# Editing a minibinder against the chi subunit of DNA polymerase III

The target was the chi subunit of DNA polymerase III from Pseudomonadota.

Target sequence: MTEIAFHFNIPDRIAYLSRLLRKAVGRSDSIVVVAEAAALDKLDRKLWELSATDFIGHWREGQDAGTVTEAMQERARVWLTEDVGSCPRHDVLVSLMPQVPAGFEQFARLIEVVSLDEADRAQARERWRYYTSRGYQIQRHDVQVKG

Starting binder: NKLSKEEKNRIKKIVIKFNERKAEILVEKGIELSDKELRKQVKEQLEFASPAPEQFSEEEIDKLVEIFKKFIEEFKKQQ

In silico complex, binder last:
């Protein structure tokens, strides 16, 4: 059964995610990020910025077939997608979606990322209710802004 | 297992596309990388994209670095 965690009170979700993803590259697990295209564009660019001095192997859904090898699919620590259905690995899912991400049940872990914005918080409460109504236990991580 | 010419060309195209994206970022951020650092980036990209990165010669790597430098020059002109 998928382990679900909510990371709350995040002032900048893209910045938070870039740090989380950079840290996770040192581990064996893959991370899939599901989000709307605009958020993926920002995150993709941020990952390339971080890789200017360190290489972060990541793959963005929707690339030409000529730009993706089987080696890349197996080696990508970070997979960016609008739809999890094409992803080959199911270790960790990070969601920036306003709705419950379709297919989250396939993953060992789901991380929900919730900003300080009231509309985002309200949508997150709806997703929280969905998970609890289906019997999922949810871990809380109250993320504080530190320099 | 030896990579075919076609497989090597496909992998080179992927590395070139990575370098184009990275060159744009480097120029926008004003980050200057030495030839040694650019070469390290190309080698890491080959290690990521290829099942047999050791099969790319130093000459093939040099050509990829030259293409990377051309992207950097092109993006600098667009500023």
């Amino acid at each position: 059964m998928t382990e679900i965690a909510f990371h709350f009170n995040i002032p900048d979700r893209i910045a938070y995610l870039s740090r989380l993803l950079r840290k996770a590259v040192g581990r064996s697990d893959s991370i899939v990020v599901v989000a709307e295209a605009a958020a993926l564009d920002k995150l993709d660019r941020k990952l390339w910025e971080l890789s200017a001095t360190d290489f972060i192997g990541h793959w963005r859904e929707g690339q030409d077939a000529g730009t993706v090898t089987e080696a890349m699919q197996e080696r990508a620590r970070v997979w960016l997608t609008e739809d999890v259905g094409s992803c080959p690995r199911h270790d960790v899912l990070v969601s920036l979606m306003p709705q419950v991400p379709a297919g989250f049940e396939q993953f060992a872990r789901l991380i929900e990322v919730v900003s300080l914005d009231e509309a985002d918080r309200a949508q997150a409460r709806e997703r929280w209710r969905y998970y609890t109504s289906r019997g999922y236990q949810i871990q809380r991580h109250d993320v504080q802004v530190k320099g | 297992n030896k990579l075919s010419k076609e497989e090597k060309n496909r992998i080179k195209k992927i590395v070139i596309k990575f370098n184009e994206r990275k060159a744009e970022i480097l120029v926008e951020k004003g980050i200057e990388l030495s030839d040694k650092e650019l070469r390290k980036q190309v080698k890491e990209q080959l290690e990521f994209a290829s099942p047999a990165p050791e099969q790319f010669s130093e000459e093939e790597i040099d050509k990829l670095v030259e293409i990377f430098k051309k992207f950097i020059e092109e993006f600098k002109k667009q500023q």

Every structure and effect described here was computed, not measured, and rests on how a structure prediction model rated the interface.

Mutant 1 combined I11E and F48N. In the starting design, the first baseline, binder I11 only grazed target T69, while binder F48 lay against the target's F55, G57, M72, R75 and A76. The model judged the mutant less likely to bind, and could not place it with confidence. Losing the broad aromatic contact may have been the cause, but the two edits were not separated.

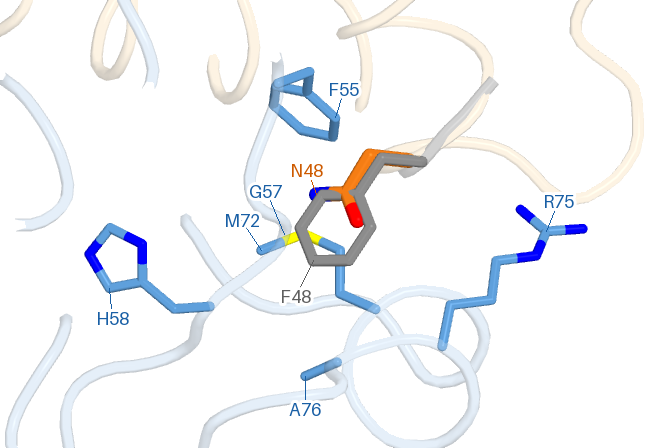
F48N overlaid on the baseline's pose near target F55, M72 and R75, with the old side chain gray, the new one orange and target residues blue. Here and below, any dashes link polar atoms that lie close in one sampled model; the description keeps to bonds found in a majority of the models.

Mutant 2 carried F18Y, R21K and F48L. Binder F18 and R21, on the first helix, both rested on target W48. F18 also reached target M72, part of the patch that binder F48 covered from the second helix. Binding became less likely by the model, with no reliable pose. Each edit was conservative, but together they may have disturbed too much of the packing around those two target residues.

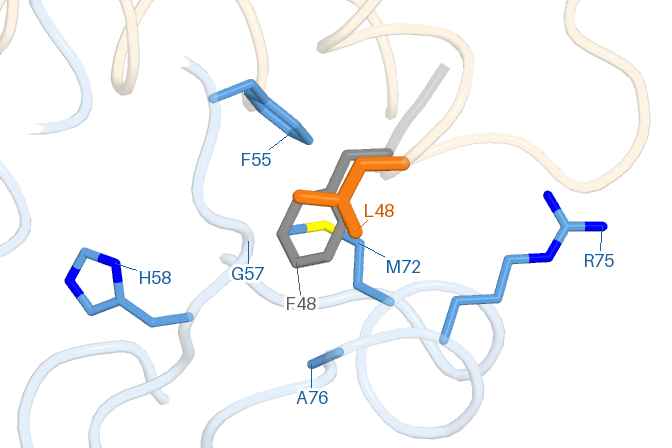
F48L beside target F55, G57, M72 and R75.

Mutant 3 made two edits on the first helix, I14N and I25D. Binder I14 had touched the target's T67, V68 and M72, and binder I25 the target's R45, W48 and E49. This design was predicted to be less likely to bind. Its position on the target was uncertain, plausibly because polar groups are costly to bury where hydrocarbon used to sit.

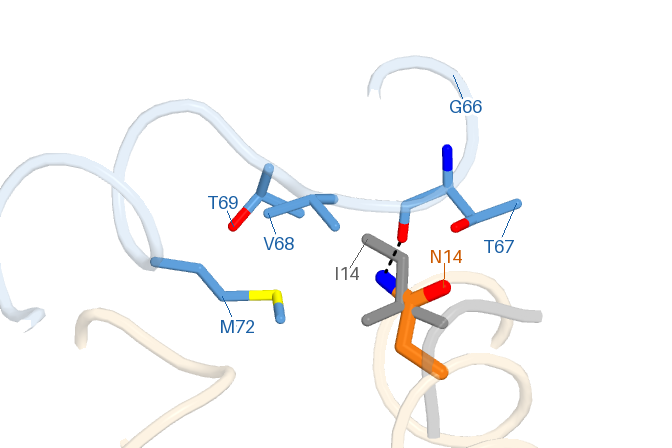
I14N near target T67, V68 and M72.

Mutant 4 paired F18M with K29N. The ring of binder F18 had contacted target W48 and M72, and binder K29 had formed a salt bridge with target E49. The model rated binding less likely, so the starting design remained the baseline. No dependable pose emerged. Methionine lacks a flat ring and asparagine lacks lysine's charge and reach, so either edit could have been responsible.

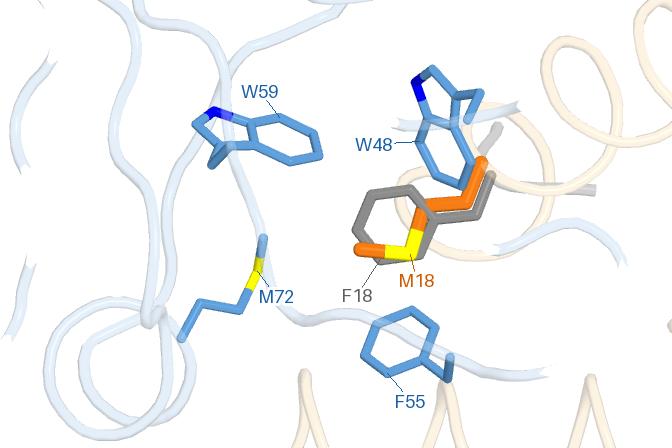
F18M among target W48, F55, W59 and M72.

Mutant 5 introduced K22H and A49V. Binder K22 had lain against target W48 and S51, hydrogen bonding to the latter's backbone. Binder A49 had touched target M72 and made a backbone hydrogen bond to target T69. The pair was more likely to bind, by the model, and became the baseline. H22 kept only the contact with target W48, while V49 kept both of alanine's. Elsewhere, binder F48 gained target H58 and binder I14 lost target V68. Valine may have filled the space beside target M72 better, though neither edit was tested alone.

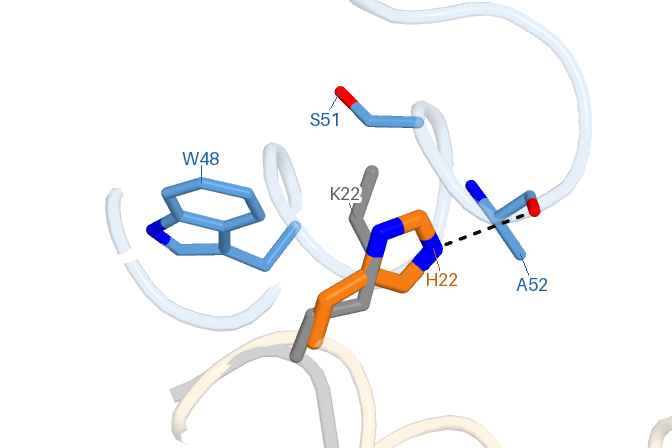
K22H next to target W48, S51 and A52.

Mutant 6 combined H22V with I25D. Both old residues had touched target W48, and binder I25 also spanned target R45 and E49. Predicted binding became less likely, and the edits were dropped. V22 still met the tryptophan, but D25 did not. The aspartate formed a salt bridge with target R45 while sitting close to the like charge of target E49. Repulsion and lost packing probably outweighed the new ion pair.

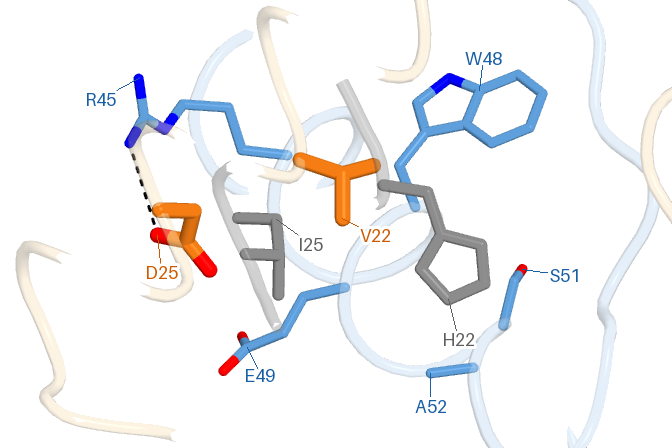
I25D and H22V facing target R45, W48 and E49.

Mutant 7 had the single edit L26M, at a leucine that rested on target A52. The model found it about as likely to bind as the baseline, which stayed in place. Methionine made no consistent contact with the target, suggesting that this small contact contributed little.

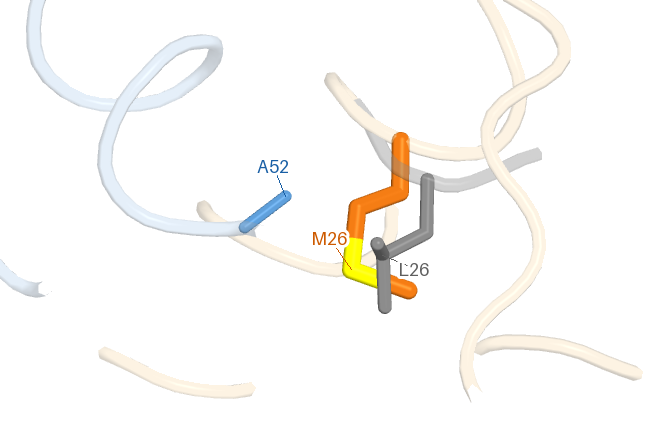
L26M near target A52.

Mutant 8 carried I25H and E28W. Binder I25 had covered target R45, W48 and E49, and binder E28 had formed a salt bridge with that same arginine. By the model, the result was far less likely to bind, and it could not be placed reliably. A likely explanation is that two bulky rings fitted poorly where a compact hydrophobic side chain and a complementary charge had been.

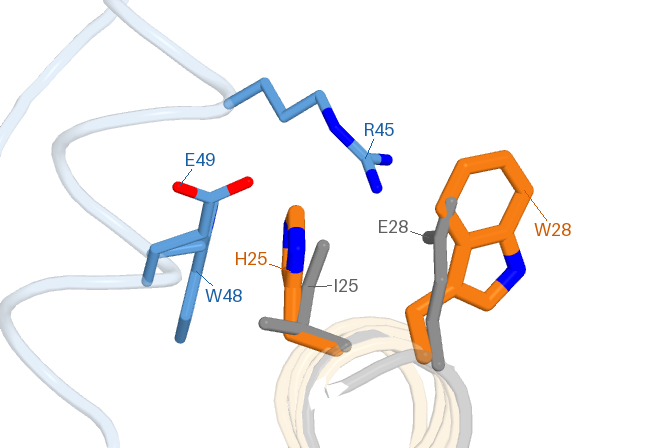
I25H and E28W overlaid on the baseline's pose beside target R45, W48 and E49.

Mutant 9 changed the second helix with Q41L and E47D. Binder Q41 had only brushed the target's stretch from S51 to F55, and the backbone of binder E47 had hydrogen bonded to target R75. The model considered this mutant more likely to bind, and both edits were carried forward. L41 lightly touched target S51, A52 and F55, and D47 kept the backbone bond. Such similar contacts did not explain the gain.

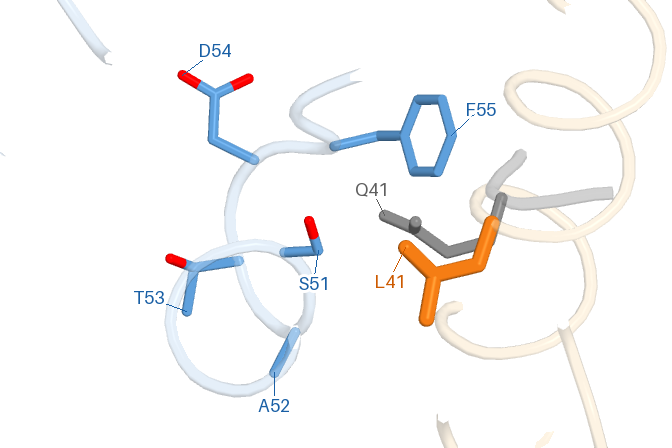
Q41L alongside target residues S51 to F55.

Mutant 10 joined K17M to Q45K. Binder K17 had leaned on target T67, and binder Q45 on target F55. Binding was again predicted to be more likely, making this the baseline. M17 and K45 kept the same partners, so the contacts revealed neither the reason nor which edit mattered.

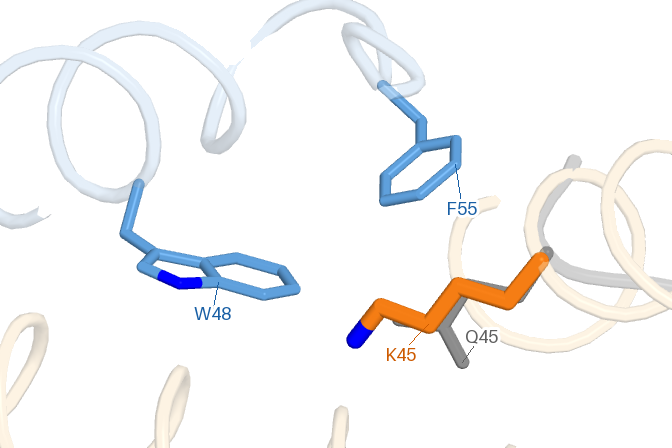
Q45K with target W48 and F55.

Mutant 11 made only M17R, replacing the methionine that lay against target T67. The modelled likelihood of binding rose, and arginine entered the baseline. R17 packed against the same threonine. Its charge may have suited the neighborhood of target D64, although no salt bridge was seen.

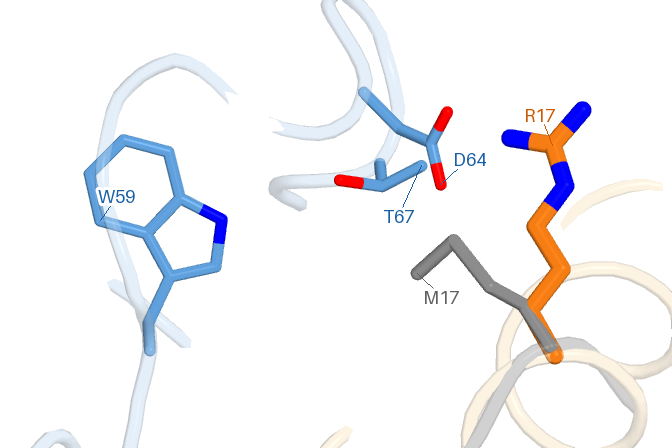
M17R near target W59, D64 and T67.

Mutant 12 reversed one earlier edit with D47E, at a residue that met target R75 through its backbone. The model scored it as less likely to bind, so aspartate stayed. The backbone bond survived, but binder P51 lost a contact with target A71. The shorter side chain thus seemed to help in its own right, perhaps by shaping the end of the helix and the loop beyond it.

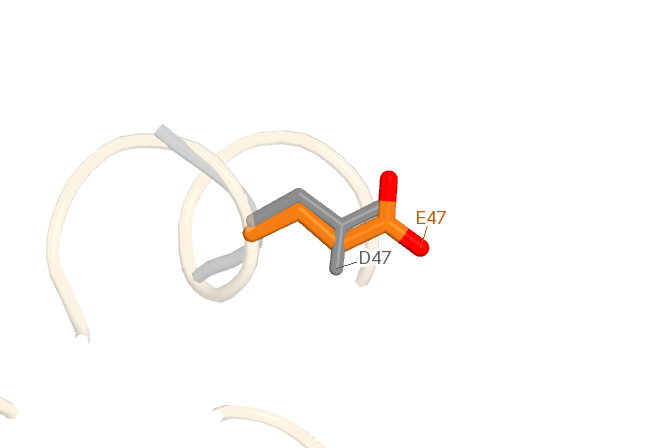
D47E on the binder, with no target residue close enough to be drawn.

Mutant 13 brought together R10Y, I14A and F48E. Binder R10 had hydrogen bonded to the backbone of target V68, binder I14 had touched target T67, and binder F48 had covered the target's F55, G57, H58, M72 and R75. The triple mutant was more likely to bind, according to the model, and became the baseline. Y10 lay on target T69, and A14 on target W59 and M72. E48 kept target F55 and G57 and gained a salt bridge with target R77. Binder F18 and V49 both reached target W59, while giving up, respectively, the contact with target M72 and the hydrogen bond to target T69. The small alanine may have let the interface repack around this tryptophan, but no single edit could be credited.

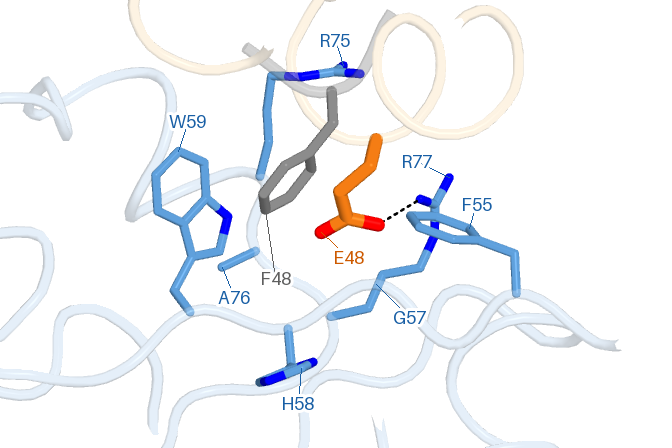
F48E among target F55, G57, W59 and R77.

Mutant 14 combined L41M and E44D, at two binder residues that now both pressed on target F55. The model made binding far less likely and gave no trustworthy pose. A more flexible side chain and a shorter one may have loosened the packing around that ring, even though hydrophobicity and charge were preserved.

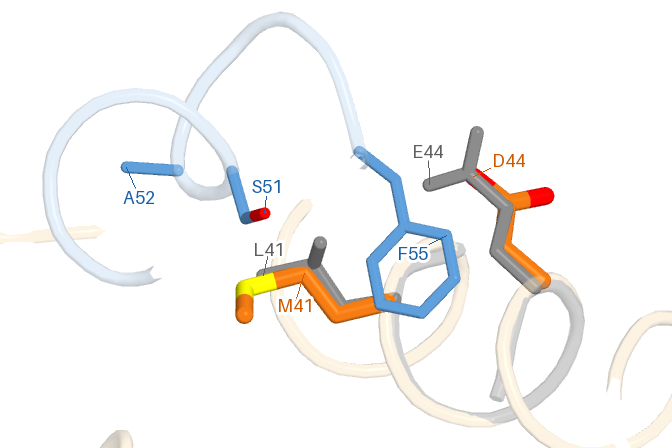
L41M and E44D overlaid on the baseline's pose near target S51, A52 and F55.

Mutant 15 paired R17Q with E28D. Binder R17 had rested on target T67, and binder E28 had paired with target R45. The predicted chance of binding fell sharply. Yet D28 kept the salt bridge, and Q17 kept its packing while adding hydrogen bonds to target T67 and the backbone of target Q63. The contacts did not account for the drop, a reminder that extra hydrogen bonds need not improve a design.

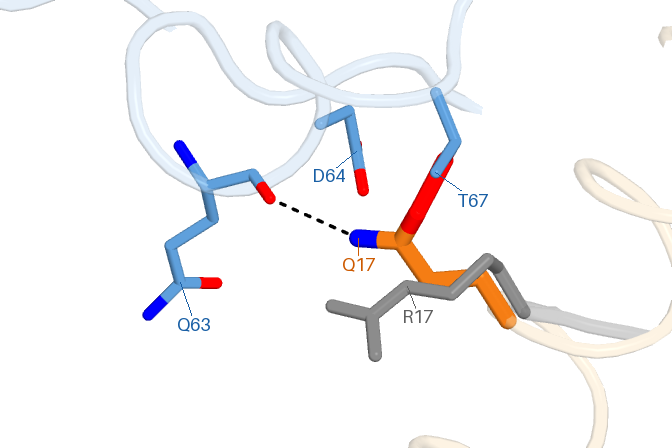
R17Q beside target Q63, D64 and T67.

Mutant 16 carried I25N and V49W. Binder I25 had sat across target R45, W48 and E49, and binder V49 against target W59 and M72. This design was far less likely to bind, by the model, which found no convincing placement for it. Tryptophan may have been too large for valine's space, and asparagine too polar for isoleucine's.

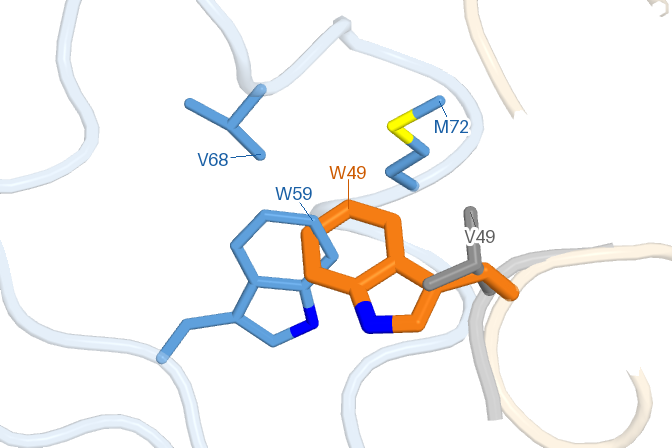
V49W overlaid on the baseline's pose near target W59, V68 and M72.

Mutant 17 tested F18W alone, at a ring that touched both W48 and W59 of the target. The predicted likelihood of binding was essentially unchanged, and the baseline kept phenylalanine. W18 retained both partners and added target F55, G57 and H58, while binder E48 lost its contact with target F55. The site appeared to have room for a larger ring, with the gains perhaps offset by that loss.

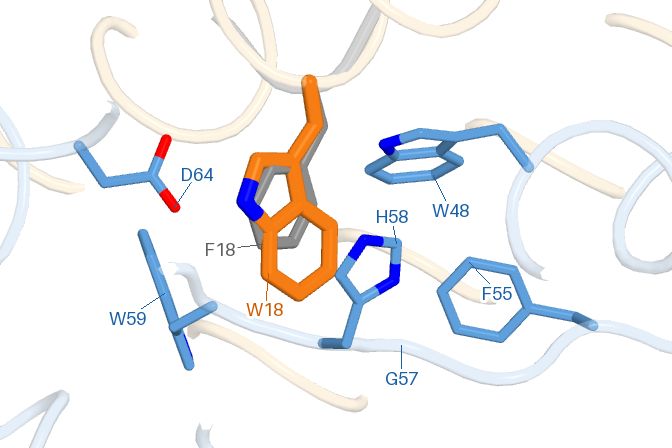
F18W among target W48, F55, G57, H58 and W59.

Mutant 18 combined R17Y, F18L and K45Q. Binder R17 had touched target T67, binder F18 the target's W48 and W59, and binder K45 target F55. In the model, binding became much less likely, and the pose was uncertain. Removing the ring beside the two tryptophans was one plausible cause, and removing two positive charges was another.

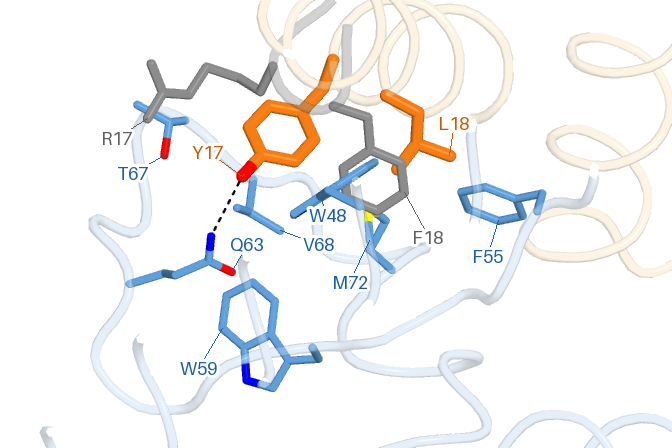
F18L and R17Y near target W48, W59 and T67.

Mutant 19 made E48S and P51I. Binder E48 had lain on target F55 and G57 and paired with target R77, while binder P51, in a loop, had rested on target R75. The model judged the mutant far less likely to bind. S48 kept only target F55, I51 still met target R75, and binder V49 lost target M72. The missing salt bridge, the loss of proline's rigidity, or both may have been responsible.

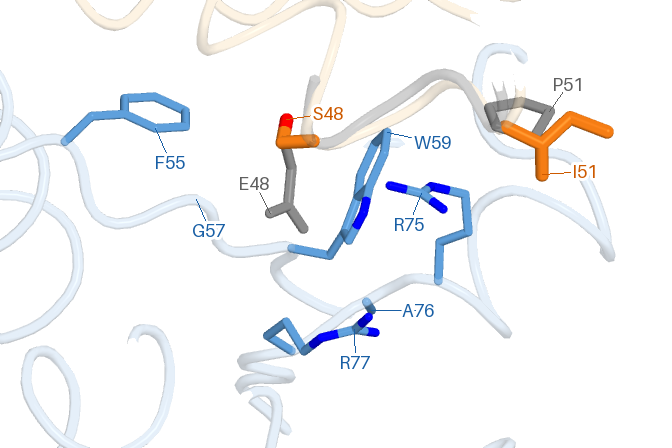
E48S and P51I beside target F55, G57, R75 and R77.

The best design was mutant 13, which the model rated far more likely to bind than the start, with a confidently predicted interface. It carried R10Y, I14A, K17R, K22H, Q41L, Q45K, E47D, F48E and A49V.

Final binder: NKLSKEEKNYIKKAVIRFNERHAEILVEKGIELSDKELRKLVKEKLDEVSPAPEQFSEEEIDKLVEIFKKFIEEFKKQQ

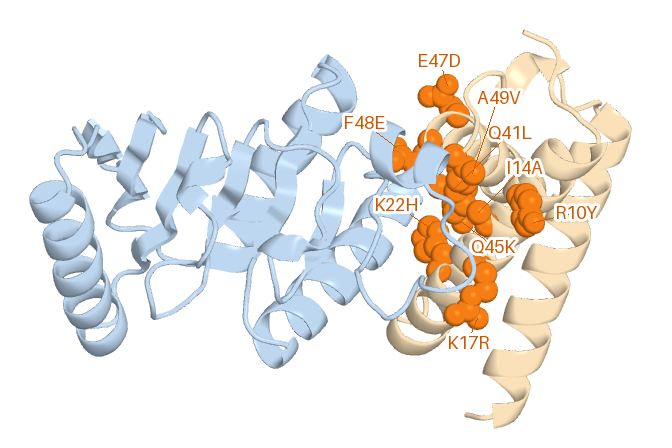
The final complex, with the target pale blue, the binder pale orange and side chains that differ from the start as orange spheres.

The predictions favored a binder that packed closely around the target's W48, F55, W59 and M72, with complementary charges at the edges. On the binder's first helix, that meant an aromatic ring at position 18, where phenylalanine and tryptophan did about equally well, and a hydrophobic isoleucine at 25. Arginine did better than methionine at 17. The best combination also had tyrosine at 10, a small alanine at 14, histidine at 22, and glutamate at 28 facing target R45. On the second helix, it surrounded target F55 with binder L41, E44 and K45, and set a compact valine at 49 against target W59 and M72. Aspartate was preferred to glutamate at 47, and glutamate at 48 reached target R77 when accompanied by the edits at 10 and 14.

The predictions disfavored mutants with polar or charged residues at binder position 25, nonaromatic ones at 18, tryptophan at 49, or replacements for glutamate at 28 or 44. Asparagine, leucine and serine at 48 also appeared only in poorer designs. Most of these edits came in groups, so the preferences are firmest where an edit was tested alone.